# Fitting a Minibinder to a Phage Tail Terminator

Let us begin with a tyrosine. It sat on a helix of our target, a phage tail terminator family protein from Negativicutes, and two helices of a 71-residue minibinder met around it. All the structures and outcomes that follow were computed, and none was measured in an experiment.

The target: MLSVINIIKVLTETIEENFPGYPVNDRDVEENFPRPSSFIDVETVTGDNVTPEYVRETSQLVLYFFATDNYRGFLDLLKIKDKLLEILNLPLEIKDDSGNVLAHVTFDEVNVNIEKADKALTCGMTSVLIQQRNEDDDIPMMEDLDVNLHEEE

The starting binder: MTEEEEYQEVLYYFRRFIREAEENPDEPPSESDKDSVEYLYGVLLKMLEERGDEEAIREVTREYNEYFANN

Predicted structure:
């Protein structure tokens, strides 16, 4: 069963492919990030049942891009903003090692901001992953009636 | 990239912000967008002063002032 870890992996690959000058930091050091670089932060992860057969995982994510502290770095961030809005407007594919598409992740509420003083870009989003429940382990539909299911599109 | 190519790129983004605000009057620019326009204007002025292009200075200044008057 796929999770936010798979989303982070596909976002890392997407950033590395589209922004090779902005390597993704895998450390959670909050200060003195190298420049140029990028970082993916996970704020929250929630899950619910959409139907007896399908589960939804919703993740609040923030992408960071740290540019060189000059006007060329600022121009980079403008170009990154344009490309992120283009990329995140479409679903991303989560694939297995053989290249088979396992799922699509979509992004809602994409908000890109540039802080000119820090030469930094933040991209907040809500990632949505809907997948079929594993039939071997999970058929708990009747016990879930205490949870109000909401149809959210 | 040449200095002319860099100038044209800065000018392109400056004017794109202005055009997008004009074309989308129901969606006011964000504070981040306004900060970007202000920053790019400062970069343009420095480039244009080094070139001595007084006509271009007047033109981008008029565009800048109109942007903030309307937004």
């Amino acid at each position: 069963m796929l999770s936010v870890i798979n989303i982070i992996k596909v976002l890392t690959e997407t950033i590395e492919e589209n922004f090779p000058g902005y390597p993704v930091n895998d450390r959670d050091v909050e200060e003195n990030f190298p420049r140029p670089s990028s970082f993916i932060d996970v704020e929250t992860v929630t899950g619910d049942n959409v139907t007896p057969e399908y589960v939804r995982e919703t993740s609040q994510l923030v992408l960071y891009f740290f540019a060189t502290d000059n006007y060329r770095g600022f121009l980079d961030l403008l170009k990154i903003k344009d490309k992120l809005l283009e990329i995140l407007n479409l679903p991303l594919e989560i694939k297995d090692d053989s290249g088979n598409v396992l799922a699509h992740v979509t992004f809602d509420e994409v908000n890109v901001n540039i802080e000119k003083a820090d030469k930094a870009l933040t991209c907040g989003m809500t990632s949505v992953l809907i997948q079929q429940r594993n039939e071997d382990d999970d058929i708990p539909m009747m016990e879930d009636l205490d949870v109000n299911l909401h149809e959210e599109e | 990239m040449t200095e002319e190519e860099e100038y044209q790129e800065v000018l392109y983004y400056f004017r794109r912000f202005i055009r997008e605000a004009e074309e989308n009057p129901d969606e006011p620019p964000s504070e981040s967008d306004k900060d970007s326009v202000e920053y790019l204007y400062g970069v343009l002025l420095k480039m244009l002063e080094e070139r001595g292009d007084e006509e271009a200075i007047r033109e981008v200044t008029r565009e800048y002032n109109e942007y903030f008057a309307n937004n």

That tyrosine was Tyr71. With Phe74, Leu75 and Leu78 it formed a hydrophobic patch on the target, bordered by the charged Arg72, Lys79, Lys81 and Asp82. Alongside ran a stretch of strand and loop carrying Asn113, Ile114, Lys116 and Lys119. Each design made one edit to the best binder so far, which we will call the template.

## The hydrophobic patch and its charged border

We started in the binder's second helix with Ser36Asn, at a serine that rested against the target's Phe74. Predicted affinity fell, and the template kept its serine. Asparagine touched the same ring, so the contacts did not explain the drop.

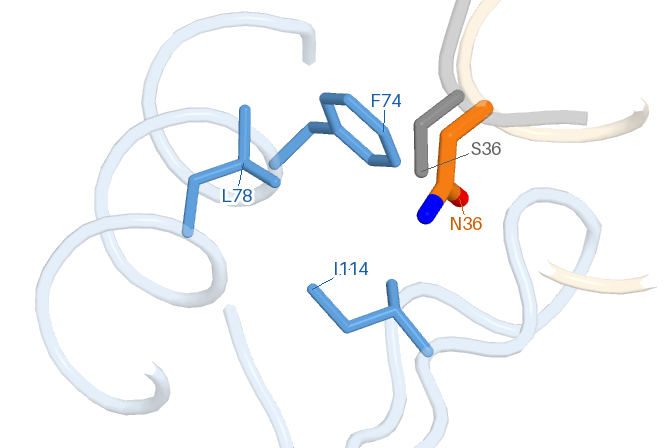
Ser36Asn near Phe74, Leu78 and Ile114, with the old side chain in gray, the new one in orange and target residues in blue. Only one of the repeated predictions is pictured each time, with dashes for its possible hydrogen bonds; a bond that most other predictions lack is treated as absent in the text.

In the first helix, Tyr13Ile replaced a ring that lay against the target's Leu78 and Lys79. This design scored far below the template. The isoleucine could not be placed with confidence, so we can only suspect that a shorter, branched side chain was a poor substitute for a flat ring.

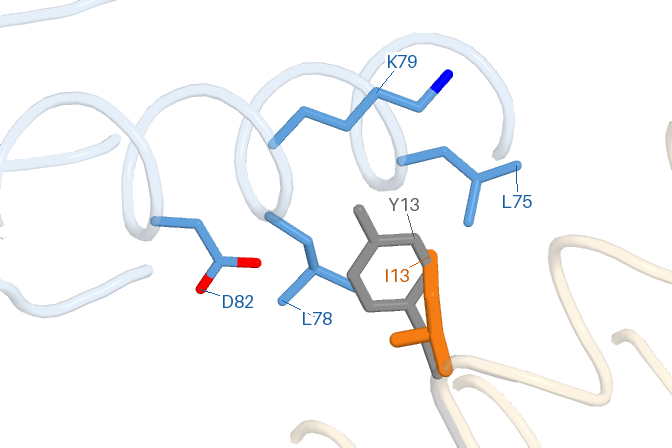
Tyr13Ile with the target's Leu75, Leu78, Lys79 and Asp82.

Tyr39His changed a second-helix residue nestled among the target's Tyr71, Phe74, Lys116 and Lys119. The predicted effect was strongly negative. Histidine kept only Phe74, and the binder's Val10 lost touch with Tyr71. The smaller, more polar ring probably could not span the patch and the lysines.

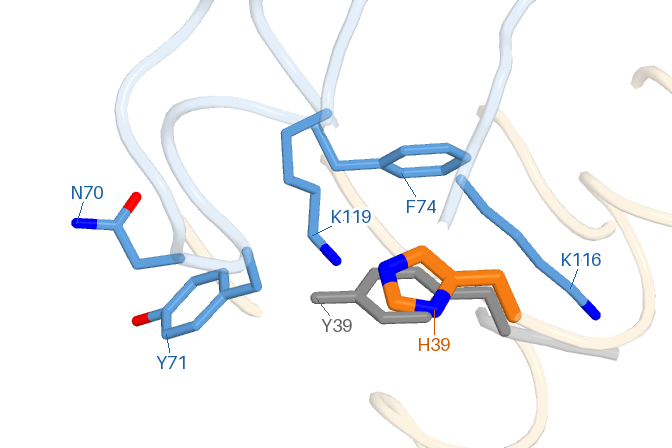
Tyr39His among the target's Tyr71, Phe74, Lys116 and Lys119.

Next came Arg16Pro, where the binder's first helix made a salt bridge to the target's Asp82. The edit was expected to reduce affinity. Proline made no lasting contact, and the missing charge pair was the likely cost, though proline can also distort a helix.

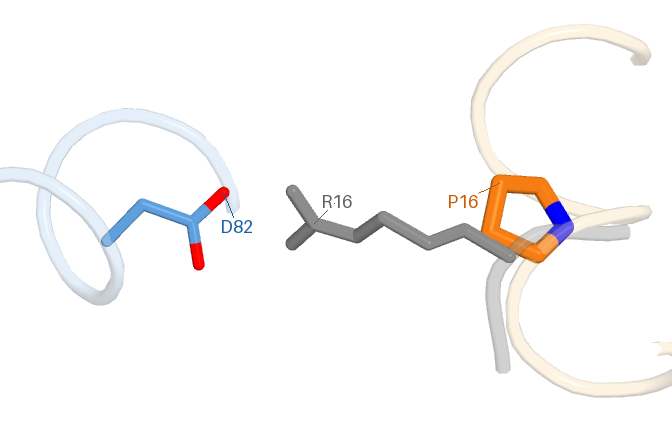
Arg16Pro opposite the target's Asp82.

Tyr39Phe took just the hydroxyl off the binder ring that touched the target's Tyr71, Phe74, Lys116 and Lys119. Predicted affinity fell sharply. Phenylalanine held both aromatic neighbours but neither lysine, and the binder's Glu9 and Val10 slipped from Leu75 and Tyr71, respectively. Together with the histidine result, this suggested that reaching the lysines took the whole tyrosine, polar tip included.

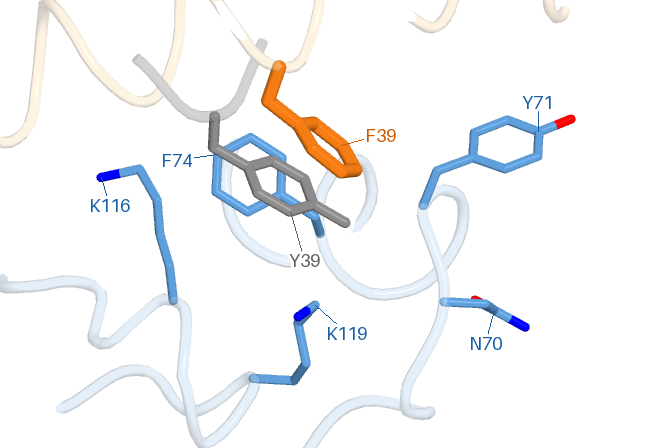
Tyr39Phe among the target's Tyr71, Phe74, Lys116 and Lys119.

Asp33Ser altered a second-helix aspartate paired with the target's Lys81. The design was predicted to bind worse, leaving the starting binder as our template. Serine found no stable partner, while the binder's Ser32 lost Asn113 and its Glu38 lost Lys116. The salt bridge may have steadied this whole stretch of helix.

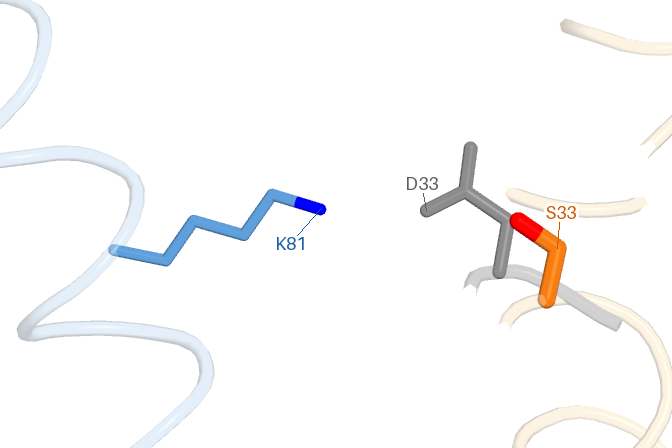
Asp33Ser opposite the target's Lys81.

## The strand edge and the surface around Leu78

One position earlier, Ser32Asn changed a serine that touched the target's Asn113 and hydrogen-bonded to the backbone of Ile114. Predicted affinity rose, and this design became the template. Asparagine preserved both interactions and also leaned against Ile114, so its longer amide probably fitted the strand more closely.

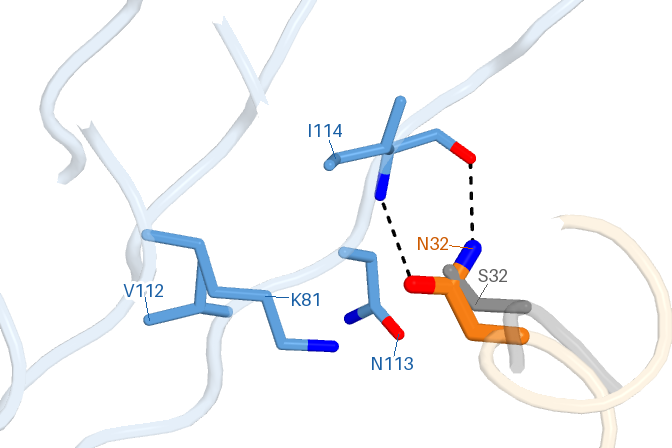
Ser32Asn beside the target's Lys81, Val112, Asn113 and Ile114.

Phe17Glu swapped out a first-helix ring that sat on the target's Leu78. The design scored below the template. Glutamate had no consistent contact with the target, presumably because a carboxylate offered little to a greasy leucine.

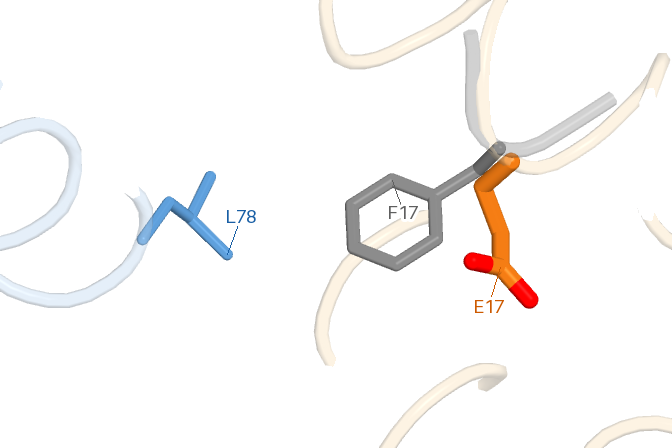
Phe17Glu beside the target's Leu78.

Then Ser36Asn came up again, with the serine still against the target's Phe74 and the binder's Asn32 now one turn away. The predicted effect was positive, and the edit joined the template. Asn36 kept Phe74 and hydrogen-bonded to the backbone of Ile114, while Asn32 stopped packing against that residue. Notice that the same edit had now gone both ways, perhaps because its new neighbour changed how the helix met the strand.

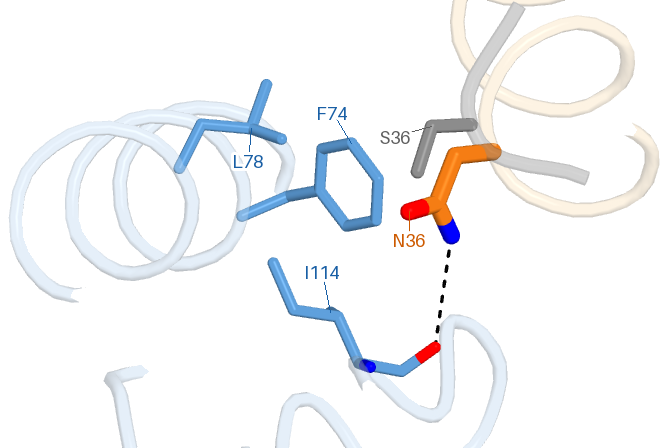
Ser36Asn with the target's Phe74, Leu78 and Ile114.

Tyr13Asp replaced the binder tyrosine that, in this template, lay on the target's Leu78. The design was predicted to bind far worse. Aspartate only grazed Phe74 and Leu75, and the binder shifted, losing its hydrogen bond to Tyr71, its contact with Asn113 and its salt bridge to Lys81. As with isoleucine, taking away the ring seemed to unsettle the whole pose.

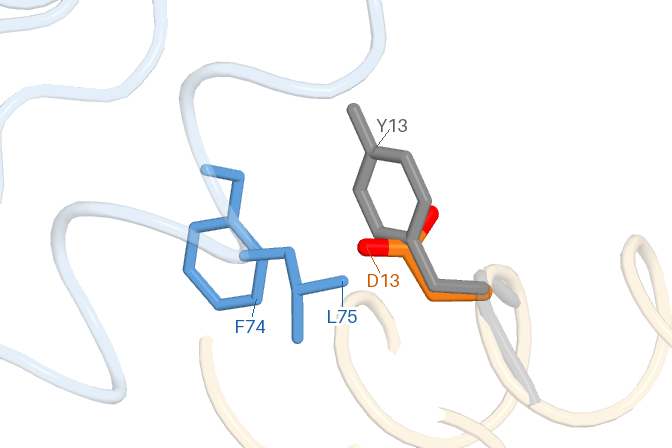
Tyr13Asp near the target's Phe74 and Leu75, with the old binder laid onto the new pose.

## Along the binder's first helix

Glu6Gly removed a side chain that packed against the target's Tyr71 and Arg72, with a hydrogen bond to the first and a salt bridge to the second. The edit was expected to enhance affinity, and it was carried forward. Glycine merely brushed Tyr71 and Leu75, but the binder's Met1 now lay against Arg72 and hydrogen-bonded to it through its own backbone, while Tyr13 reached Leu75. Clearing that space probably let the start of the chain settle closer.

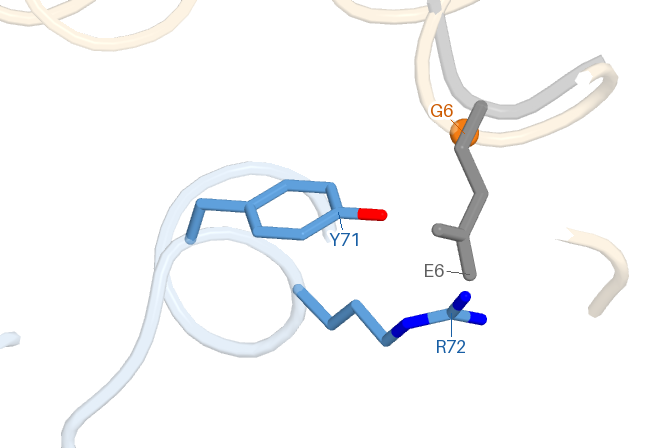
Glu6Gly beside the target's Tyr71 and Arg72.

Tyr13Phe trimmed the hydroxyl from a ring now resting on the target's Leu75 and Leu78. Predicted affinity was essentially unchanged, and the template kept tyrosine. Phenylalanine covered both leucines and touched Lys79 too. Here, unlike at binder position 39, the ring alone appeared to be enough.

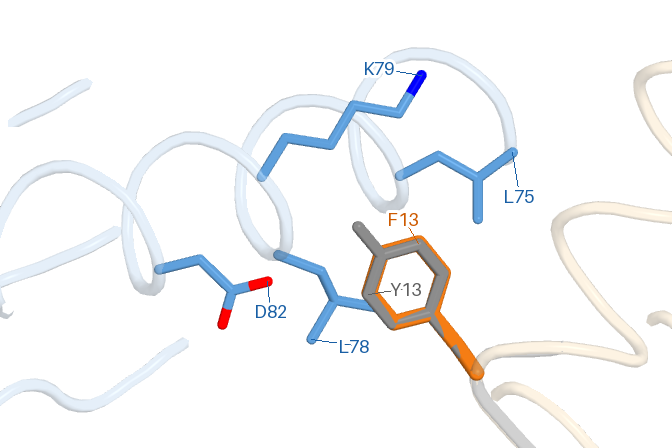
Tyr13Phe with the target's Leu75, Leu78, Lys79 and Asp82.

Gly6Met put a long side chain where glycine had scarcely met the target's Tyr71 and Leu75. This design scored below the template. Methionine packed against Tyr71 and Arg72, but the binder's Met1 let go of Arg72 and its Tyr13 left Leu75. Like glutamate, it seemed to make its own contacts at the expense of more useful ones.

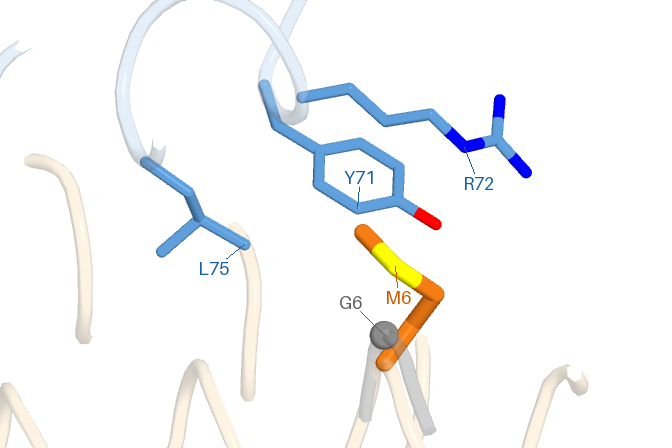
Gly6Met beside the target's Tyr71, Arg72 and Leu75.

## Around the rim of the site

Over in the second helix, Met47Leu changed a residue touching the target's Tyr71. The predicted effect was neutral, so methionine stayed. Leucine made the same contact, which suggested that either hydrophobic side chain could cover this part of the ring.

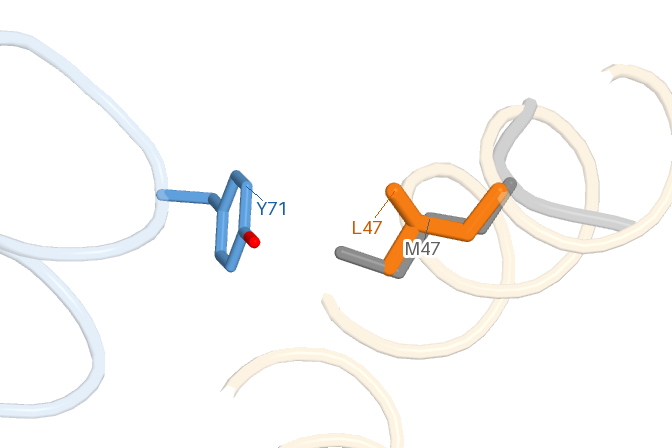
Met47Leu beside the target's Tyr71.

Arg16Asn revisited the binder arginine that paired with the target's Asp82. Predicted affinity fell. Asparagine held no steady partner, and the binder's Tyr13 traded Leu75 for Lys79. Since proline and asparagine both gave up the salt bridge, losing that long, positive side chain was the simplest shared explanation.

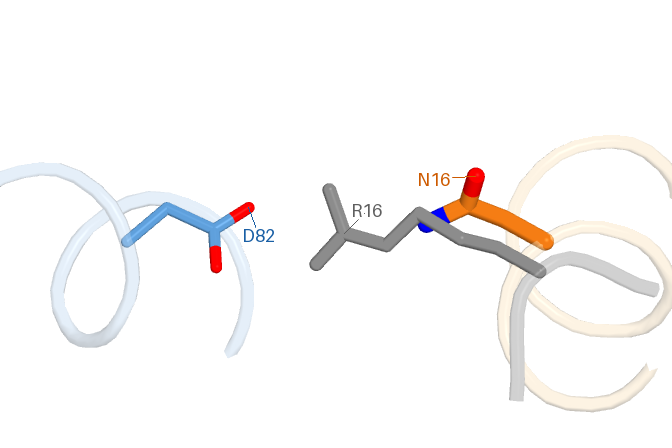
Arg16Asn opposite the target's Asp82.

At the binder's N-terminus, Met1Gln replaced a residue that met the target's Arg72 through both packing and a backbone hydrogen bond. The design scored about level with the template and was not adopted. Glutamine lost the packing but retained the bond, so the backbone probably mattered more than the side chain.

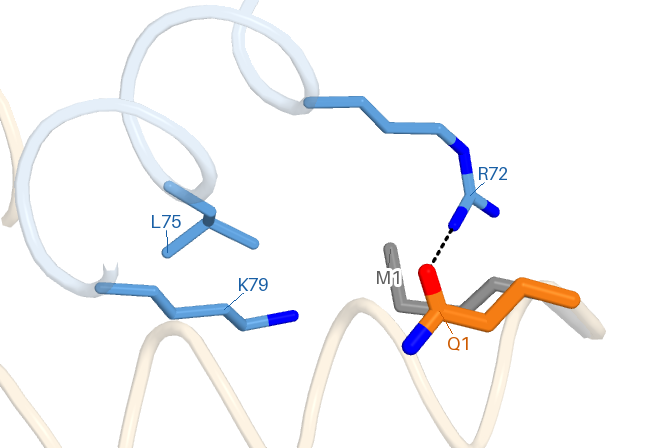
Met1Gln near the target's Arg72, Leu75 and Lys79.

Glu38Ala shortened a second-helix side chain that formed a salt bridge with the target's Lys116. The design was predicted to bind worse. Alanine hardly reached the lysine, and although the binder's Asp35 paired with it instead, that apparently did not make up the loss.

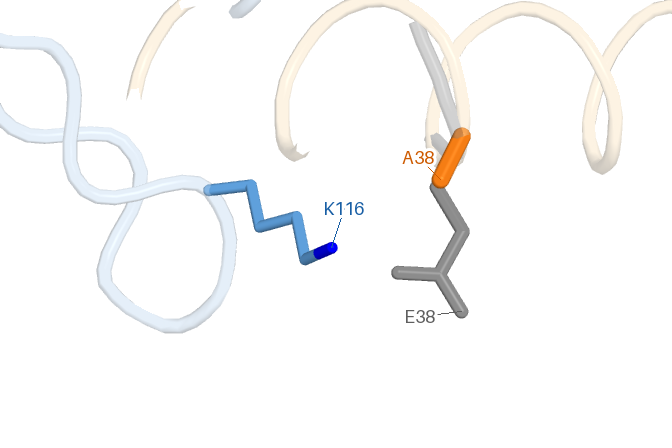
Glu38Ala opposite the target's Lys116.

## The interface as a whole

The best design overall was Glu6Gly+Ser32Asn+Ser36Asn. It was predicted to bind far better than the starting binder, and its interface was modelled with confidence.

Its sequence: MTEEEGYQEVLYYFRRFIREAEENPDEPPSENDKDNVEYLYGVLLKMLEERGDEEAIREVTREYNEYFANN

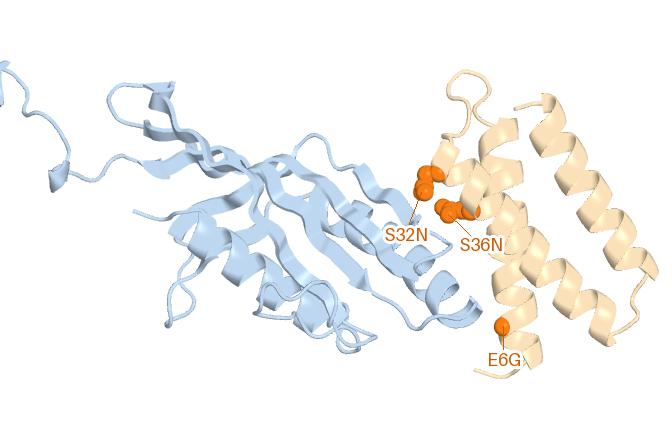
The whole final complex, with the target in pale blue, the binder in pale orange and the side chains that differ from the start as orange spheres.

So what did this target want from a binder? At the centre, the predictions favored aromatic rings on the hydrophobic patch: tyrosine at binder position 39, tyrosine or phenylalanine at 13, and phenylalanine at 17. Methionine and leucine served about equally at 47, while the binder's Val10, Leu40 and Val43 completed the packing but were never varied.

Around that centre, they favored complementary charges, with the binder's Arg16, Asp33 and Glu38 facing the target's Asp82, Lys81 and Lys116. By the strand they favored asparagine at binder position 32, and at 36 only once Asn32 was present, although the hydrogen bond from Asn36 did not appear in the final model. At position 6 they favored glycine, which seemed to leave room for the binder's N-terminal backbone to reach the target's Arg72.

The things to avoid, by these predictions, were trading the central rings for smaller or acidic side chains, removing the hydroxyl of the binder's Tyr39, neutralizing those salt bridges, and crowding position 6 with a long side chain.